Researcher: The target is a thioesterase domain-containing protein from Acidaminococcus: MNAQEIKEWMYHKFEENAFMKLADISILEVTCGACKMAMDVDPKKHGNRYGVVHGGALFTLADTAMGAACYSIGAKVVTLSSSVNFIRNTAEKCRVIATATLIHVGHSTIVCRVDIEGPDGRKMVDVTGTMFVVGHFDEIPQKW

The starting nanobody, numbered sequentially, is: EVQLVESGGGLVQAGGSLRLSCVASGIVSLDGFMAWYRQPPGNERDWVATIYKDKQSYADSVKGRFTVSRDNAKNTLYLQMNSLEPEDTATYYCWDGKNRIWGQGTLVTVSS

Backbone model:
Amino acid sequence: MNAQEIKEWMYHKFEENAFMKLADISILEVTCGACKMAMDVDPKKHGNRYGVVHGGALFTLADTAMGAACYSIGAKVVTLSSSVNFIRNTAEKCRVIATATLIHVGHSTIVCRVDIEGPDGRKMVDVTGTMFVVGHFDEIPQKW
Amino acid sequence: EVQLVESGGGLVQAGGSLRLSCVASGIVSLDGFMAWYRQPPGNERDWVATIYKDKQSYADSVKGRFTVSRDNAKNTLYLQMNSLEPEDTATYYCWDGKNRIWGQGTLVTVSS
Repeated sequence: MNAQEIKEWMYHKFEENAFMKLADISILEVTCGACKMAMDVDPKKHGNRYGVVHGGALFTLADTAMGAACYSIGAKVVTLSSSVNFIRNTAEKCRVIATATLIHVGHSTIVCRVDIEGPDGRKMVDVTGTMFVVGHFDEIPQKW
Repeated sequence: EVQLVESGGGLVQAGGSLRLSCVASGIVSLDGFMAWYRQPPGNERDWVATIYKDKQSYADSVKGRFTVSRDNAKNTLYLQMNSLEPEDTATYYCWDGKNRIWGQGTLVTVSS
């Protein structure tokens, strides 16, 4: 498959994800070893009792983006561990963007970085995660 | 604005067959990665079938009963549905990966 066909396969793969639909998460863009995802935040749906976005919802976006970045090099993964800093939040409906990149691709583990930004471009969440490789997608080459 | 338009849905008895079609409005080629999805009443949208070049893939629940195909000359995507079961009742959508657009859907009702 060429690069555009790999992107189309990725977009299809993430159209099937029920948890992304539940959390209002969508895939925006994928390249080899990187992914942008969005969450359409609604405090009535994603909010904690203080009226801001639940940290778990923001982490769900980051975790999904790390998974997609790994998928883009053909790696089936599960999350092994993550470190999260919650820097800024919001009390308003808005779209937030996660950008995931791969820092290190090993045989059994992949280290990922995610930055989540608000609509004004200010950083909301910083994630470093380690993903454990459990398989491979034959359709996706490791480089493209 | 380009839209995908599905047709061929309707009411059919169990064991029957239907053929769905998907065409694009406007100047859009349906020659990329294409898929069929379905949304049963009150449920989430589920993947049904994918076609890419000469390769087809199917969900386990439809494998052997459904066939996805396309006619590039007519710019049309098809879903042949055979041996229909009541569980196949859903609104069926086509999806174009090249342009990242959905059709409006066509309702298929399979009665006992």

All structures and changes in binding here are computed predictions, not laboratory measurements.

The first trial makes F33H in the binder's CDR1 and Y52K in CDR2. What happens?

Modeller: Neither old residue has assignable contacts, because the starting design has no reliable pose. The variant is predicted to bind worse. Its placement is also uncertain, so contacts cannot explain why.

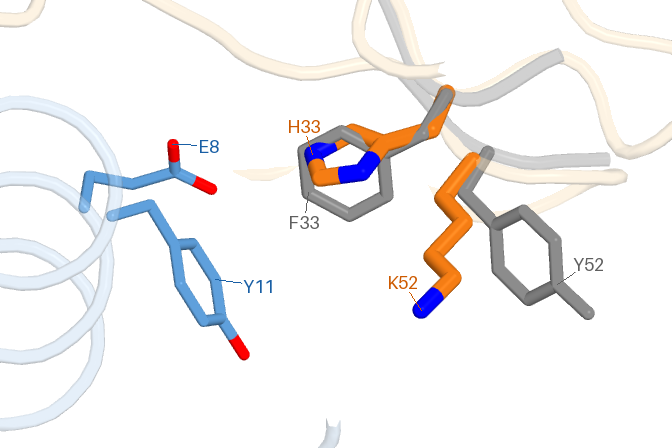
F33H and Y52K near target E8 and Y11, with the old binder overlaid on the new pose (old side chains gray, new orange, target blue). In every panel, a dashed line is a polar contact in that particular model; the text counts only contacts that most of the models share.

Researcher: What about Y52G and K55S in CDR2, with R100K in CDR3?

Modeller: From the same uncertain start, these edits are predicted to destabilize the complex. No dependable pose emerges, and the parent sequence stays.

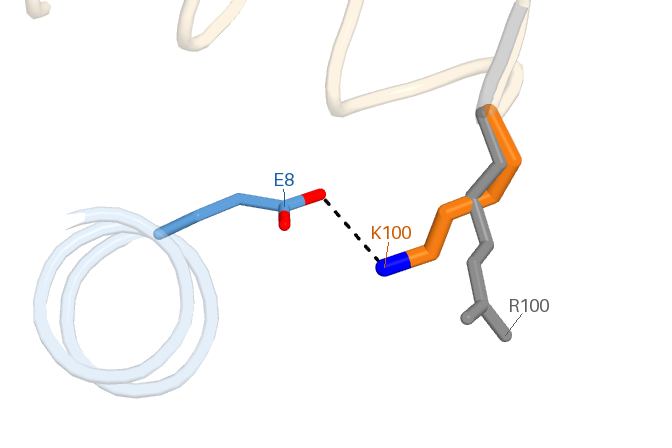
R100K near target E8, with the old binder overlaid on the new pose.

Researcher: And T50S with Y52R, both in CDR2?

Modeller: The original contacts are again unknown. The modelled interface deteriorates, with no trustworthy pose to suggest a cause.

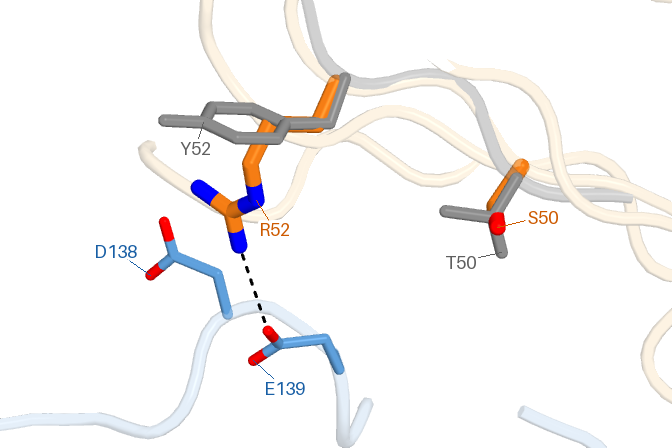
Y52R and T50S near target D138 and E139, with the old binder overlaid on the new pose.

Researcher: What does Y52L do alone?

Modeller: Y52 has no established partner. With leucine, the modelled interface improves, and this becomes the parent sequence. A credible pose appears, with L52 against target M1 and helical E5. A compact hydrophobic side chain probably suits methionine and the nonpolar stem of glutamate.

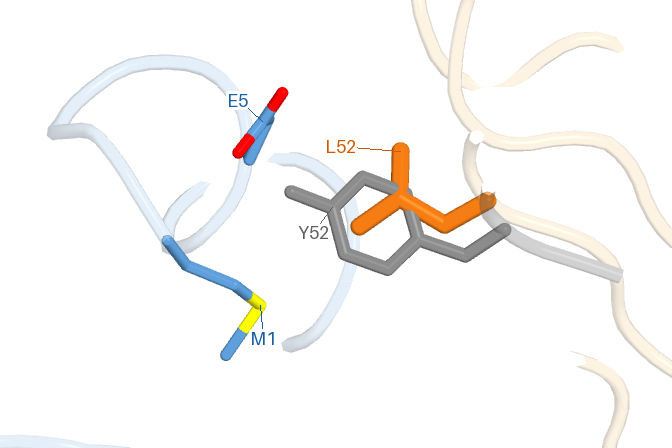
Y52L with target M1 and E5.

Researcher: Next are G97F and R100Y in CDR3.

Modeller: G97 grazes target E8 and Y11, while R100 rests on Y11 and hydrogen-bonds to the backbone of target strand residues I27 and L28. The variant is predicted to bind far worse and loses its defined pose. Phenylalanine may crowd the helix, or tyrosine may fail to replace arginine's hydrogen bonds.

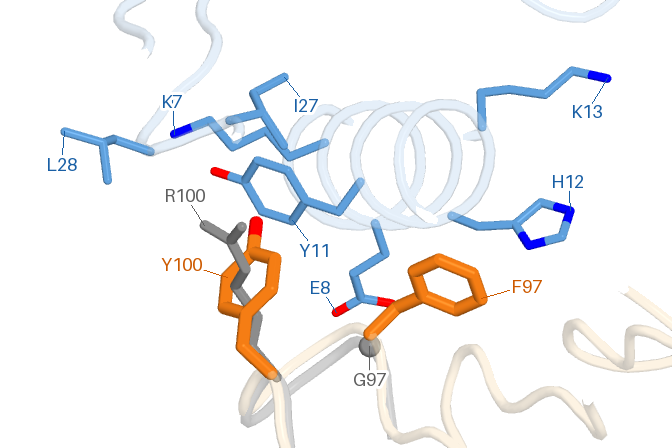
R100Y and G97F overlaid on the earlier pose, near target E8, Y11, I27 and L28.

Researcher: How does K98P in CDR3 fare?

Modeller: K98 only brushes target Q4 and E8. Proline is predicted to destabilize the complex greatly, leaving no reliable pose. Such light contacts don't explain this, though proline may restrict the loop unfavorably in this parent sequence.

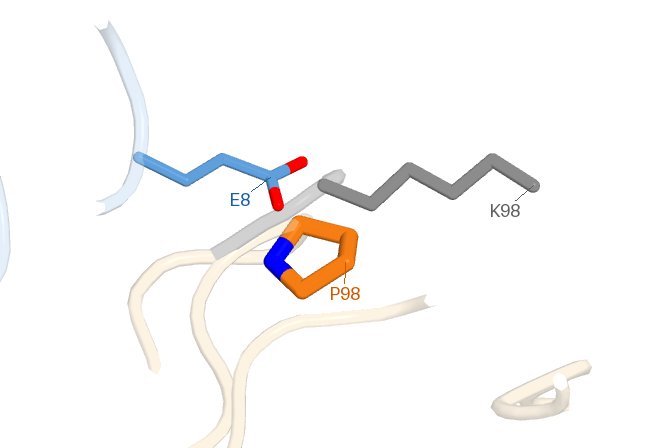
K98P near target E8.

Researcher: Suppose we combine G32I and F33L in CDR1 with T50S and K53Q in CDR2.

Modeller: G32 skims target E8. F33 makes a backbone hydrogen bond to E8 and packs against E8, W9 and H12. T50 touches target H12, and K53 forms a salt bridge with target E5. The modelled interface deteriorates sharply, and the pose becomes uncertain. Losing the salt bridge or adding bulk at 32 could contribute, but no edit is isolated.

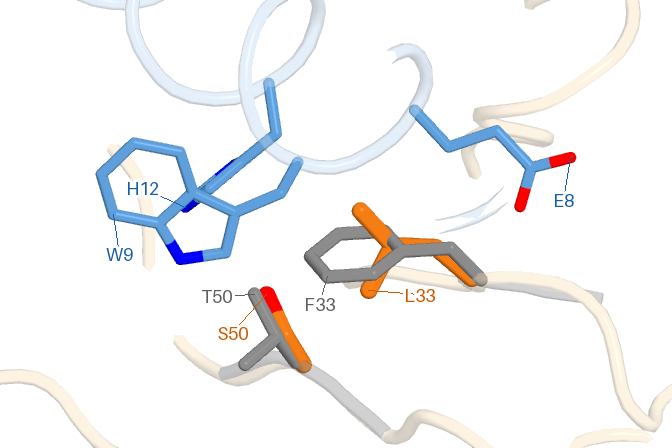
F33L and T50S overlaid on the earlier pose, near target E8, W9 and H12.

Researcher: What about D31N and F33L in CDR1, with T50Y?

Modeller: D31 has no lasting contact, F33 sits on target E8, W9 and H12, and T50 meets H12. This variant is predicted to bind better, so all three edits carry forward. N31 stays uninvolved, and L33 preserves phenylalanine's contacts. Y50 packs on W9 and H12 and hydrogen-bonds to W9, while K53 adds packing on target E5. Tyrosine's reach across two aromatic rings plausibly helps, though the credit cannot be divided.

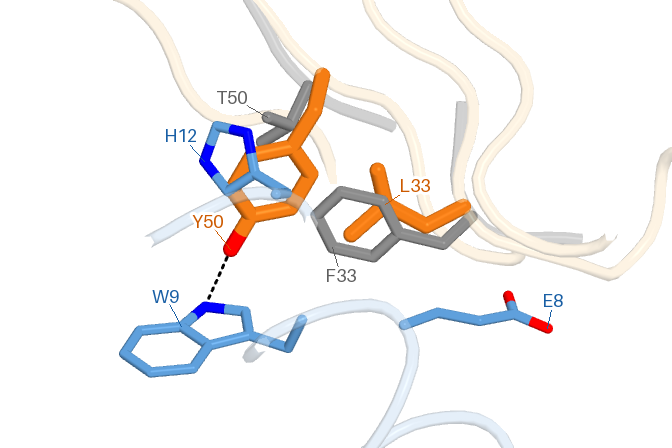
F33L and T50Y with target E8, W9 and H12.

Researcher: And K98P in this parent sequence?

Modeller: K98 now just grazes target E8. The modelled interface is essentially unchanged, and the edit is not kept. P98 packs against E8, so its earlier cost apparently depends on the surrounding sequence.

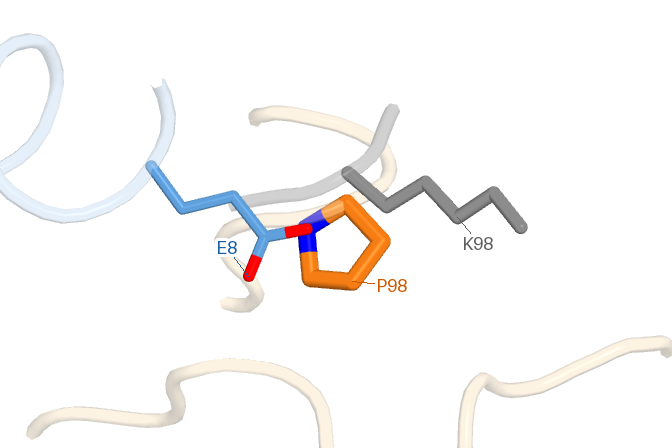
K98P beside target E8.

Researcher: The next trial combines L33M, L52F and K53R.

Modeller: L33 contacts target E8, W9 and H12, L52 covers target M1 and E5, and K53 packs and pairs with E5. These edits are predicted to destabilize the complex. M33 and F52 retain the same partners, and R53 keeps the salt bridge but packs on M1 instead. Binder Y50 loses its hydrogen bond to W9, perhaps because the altered side chains shift the fit.

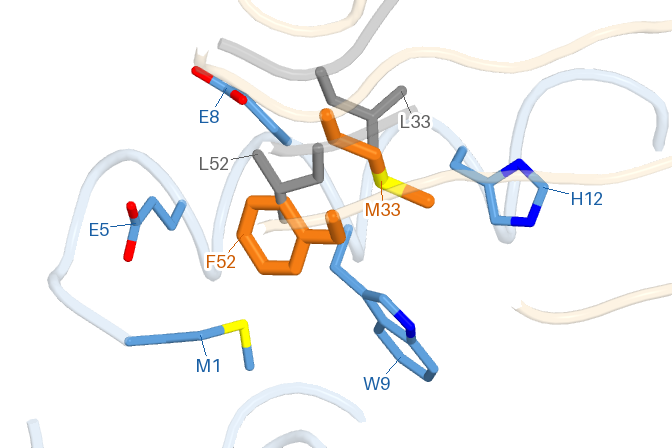
L33M and L52F with target M1, E5, E8, W9 and H12.

Researcher: What of D54K, K55Y and S57D in CDR2, together with K98P?

Modeller: The three old CDR2 residues make no steady contact, and K98 lightly touches target E8. The combination is predicted to stabilize the complex and becomes the parent sequence. Y55 packs on target M1, P98 on E8, and framework W102 on target E16. K54 remains free.

The added packing may outweigh the apparent costs: D57 lies near the similarly charged target E139, and binder Y37 and Y50 lose hydrogen bonds to target H12 and W9, respectively.

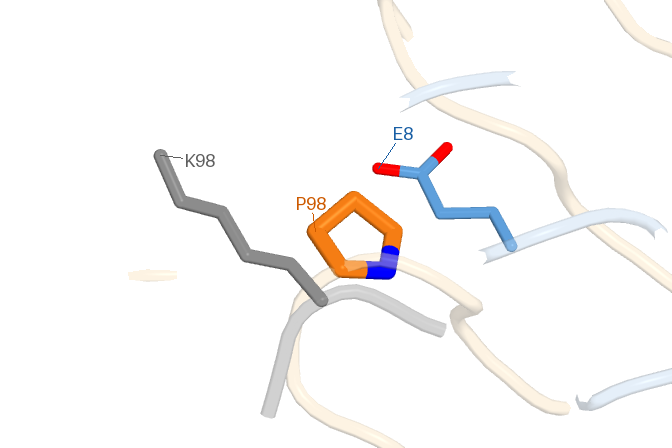
K98P against target E8.

Researcher: What if we revert two positions, with Y50T and P98K?

Modeller: Y50 packs on target W9 and H12 and now hydrogen-bonds to target E139, while P98 rests on target E8. Predicted binding is worse. T50 and Y37 hydrogen-bond to H12, but T50 reaches neither W9 nor E139. K98 only skims target Q4 and E8, and binder Y55 moves from target M1 to W9. Since exchanging lysine and proline alone recently made little difference, losing tyrosine is the likelier cause.

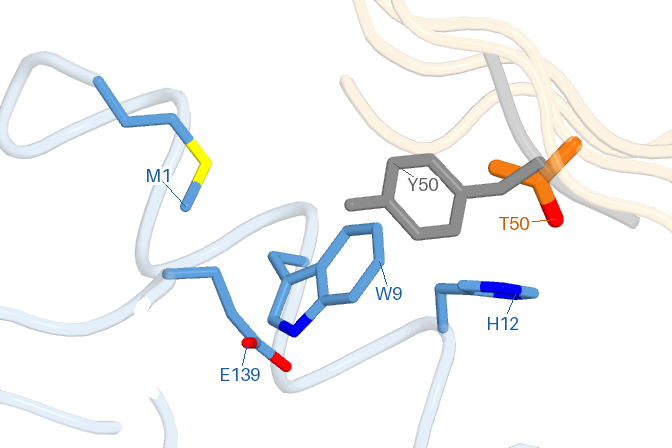
Y50T with target M1, W9, H12 and E139.

Researcher: How about M34L in CDR1 and N99R in CDR3?

Modeller: Neither old residue consistently touches the target. The modelled interface improves, and both edits join the parent sequence. The replacements make no steady contact either, so any benefit is presumably indirect, perhaps through loop shape or overall charge.

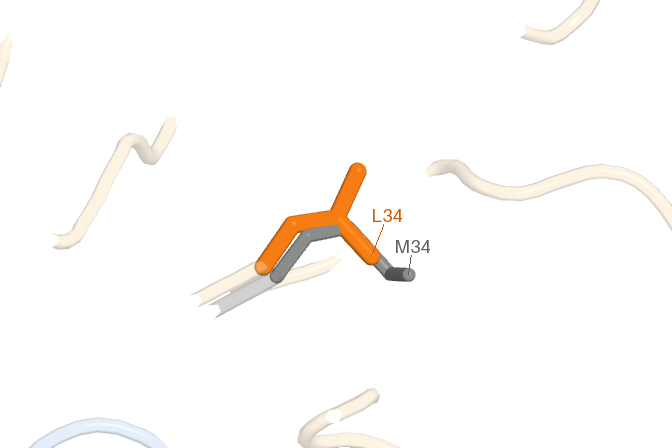
M34L, with no target residue close enough to draw.

Researcher: And the reversions N31D, Y50T and D57S?

Modeller: N31 has no regular partner, Y50 spans target W9, H12 and E139, and D57 sits near E139. The prediction is for much worse binding. D31 and S57 make no steady contact, and T50 engages only H12. Binder Y37 gains a hydrogen bond to H12 and W47 gains packing on target E16, but R45 loses packing on E16, and Y55 on target M1 and E139. Removing the like charge evidently doesn't compensate, and Y50 may help position its neighbors.

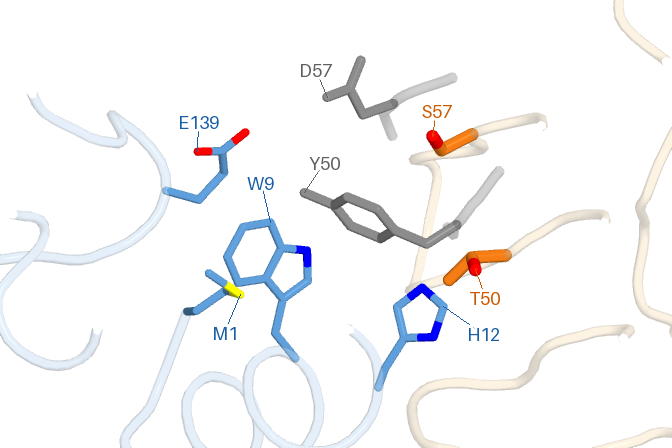
Y50T and D57S with target M1, W9, H12 and E139.

Researcher: What follows from L52F, Y55F, G97R and P98L?

Modeller: L52 packs on target M1 and E5, and Y55 on M1 and E139. G97 brushes target E8, where P98 packs. The modelled interface deteriorates severely, with no dependable pose. Enlarging positions 52 and 97 may cause crowding, but the four edits cannot be separated.

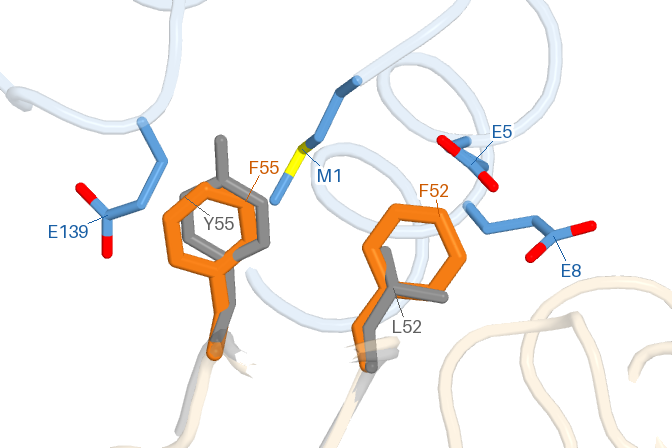
Y55F and L52F overlaid on the earlier pose, near target M1, E5, E8 and E139.

Researcher: Which design comes out best overall?

Modeller: The parent sequence that gains M34L and N99R has a confidently modelled interface and is predicted to bind far better than the start: EVQLVESGGGLVQAGGSLRLSCVASGIVSLNGLLAWYRQPPGNERDWVAYILKKYQDYADSVKGRFTVSRDNAKNTLYLQMNSLEPEDTATYYCWDGPRRIWGQGTLVTVSS

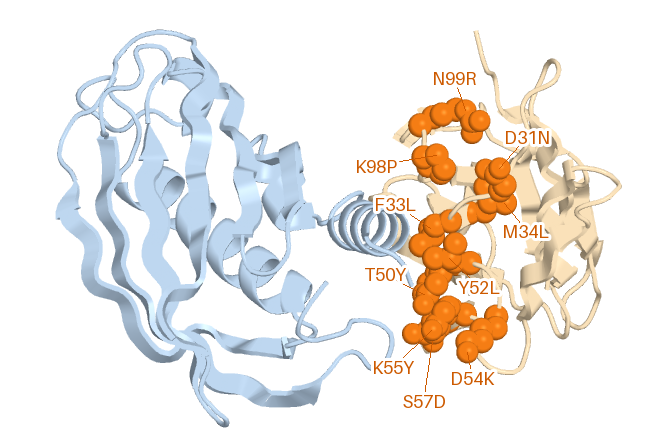
The final complex, with the target pale blue, the binder pale orange and changed side chains as orange spheres.

Researcher: What does this target want from a binder?

Modeller: The predictions favor hydrophobic and aromatic coverage of the target's N-terminal helix, bordered by polar contacts. Binder L52 on target M1 and E5 has the clearest individual support. Y50 bridges target W9, H12 and E139, L33 covers target E8, W9 and H12, and Y55 covers M1 and E139. P98 on E8 suits only some backgrounds.

Unedited binder residues also carry the modelled interface. K53 and R45 provide positive charges for target E5 and E16, respectively. R100 packs on target Y11 and hydrogen-bonds to the I27 backbone. The binder's aromatic Y37, W47, W95 and W102 together cover target Y11, H12, E15 and E16.

The predictions disfavor shrinking Y50, replacing L52 with phenylalanine, enlarging G32 or G97, and replacing K53 or R100, although each warning comes from combined edits.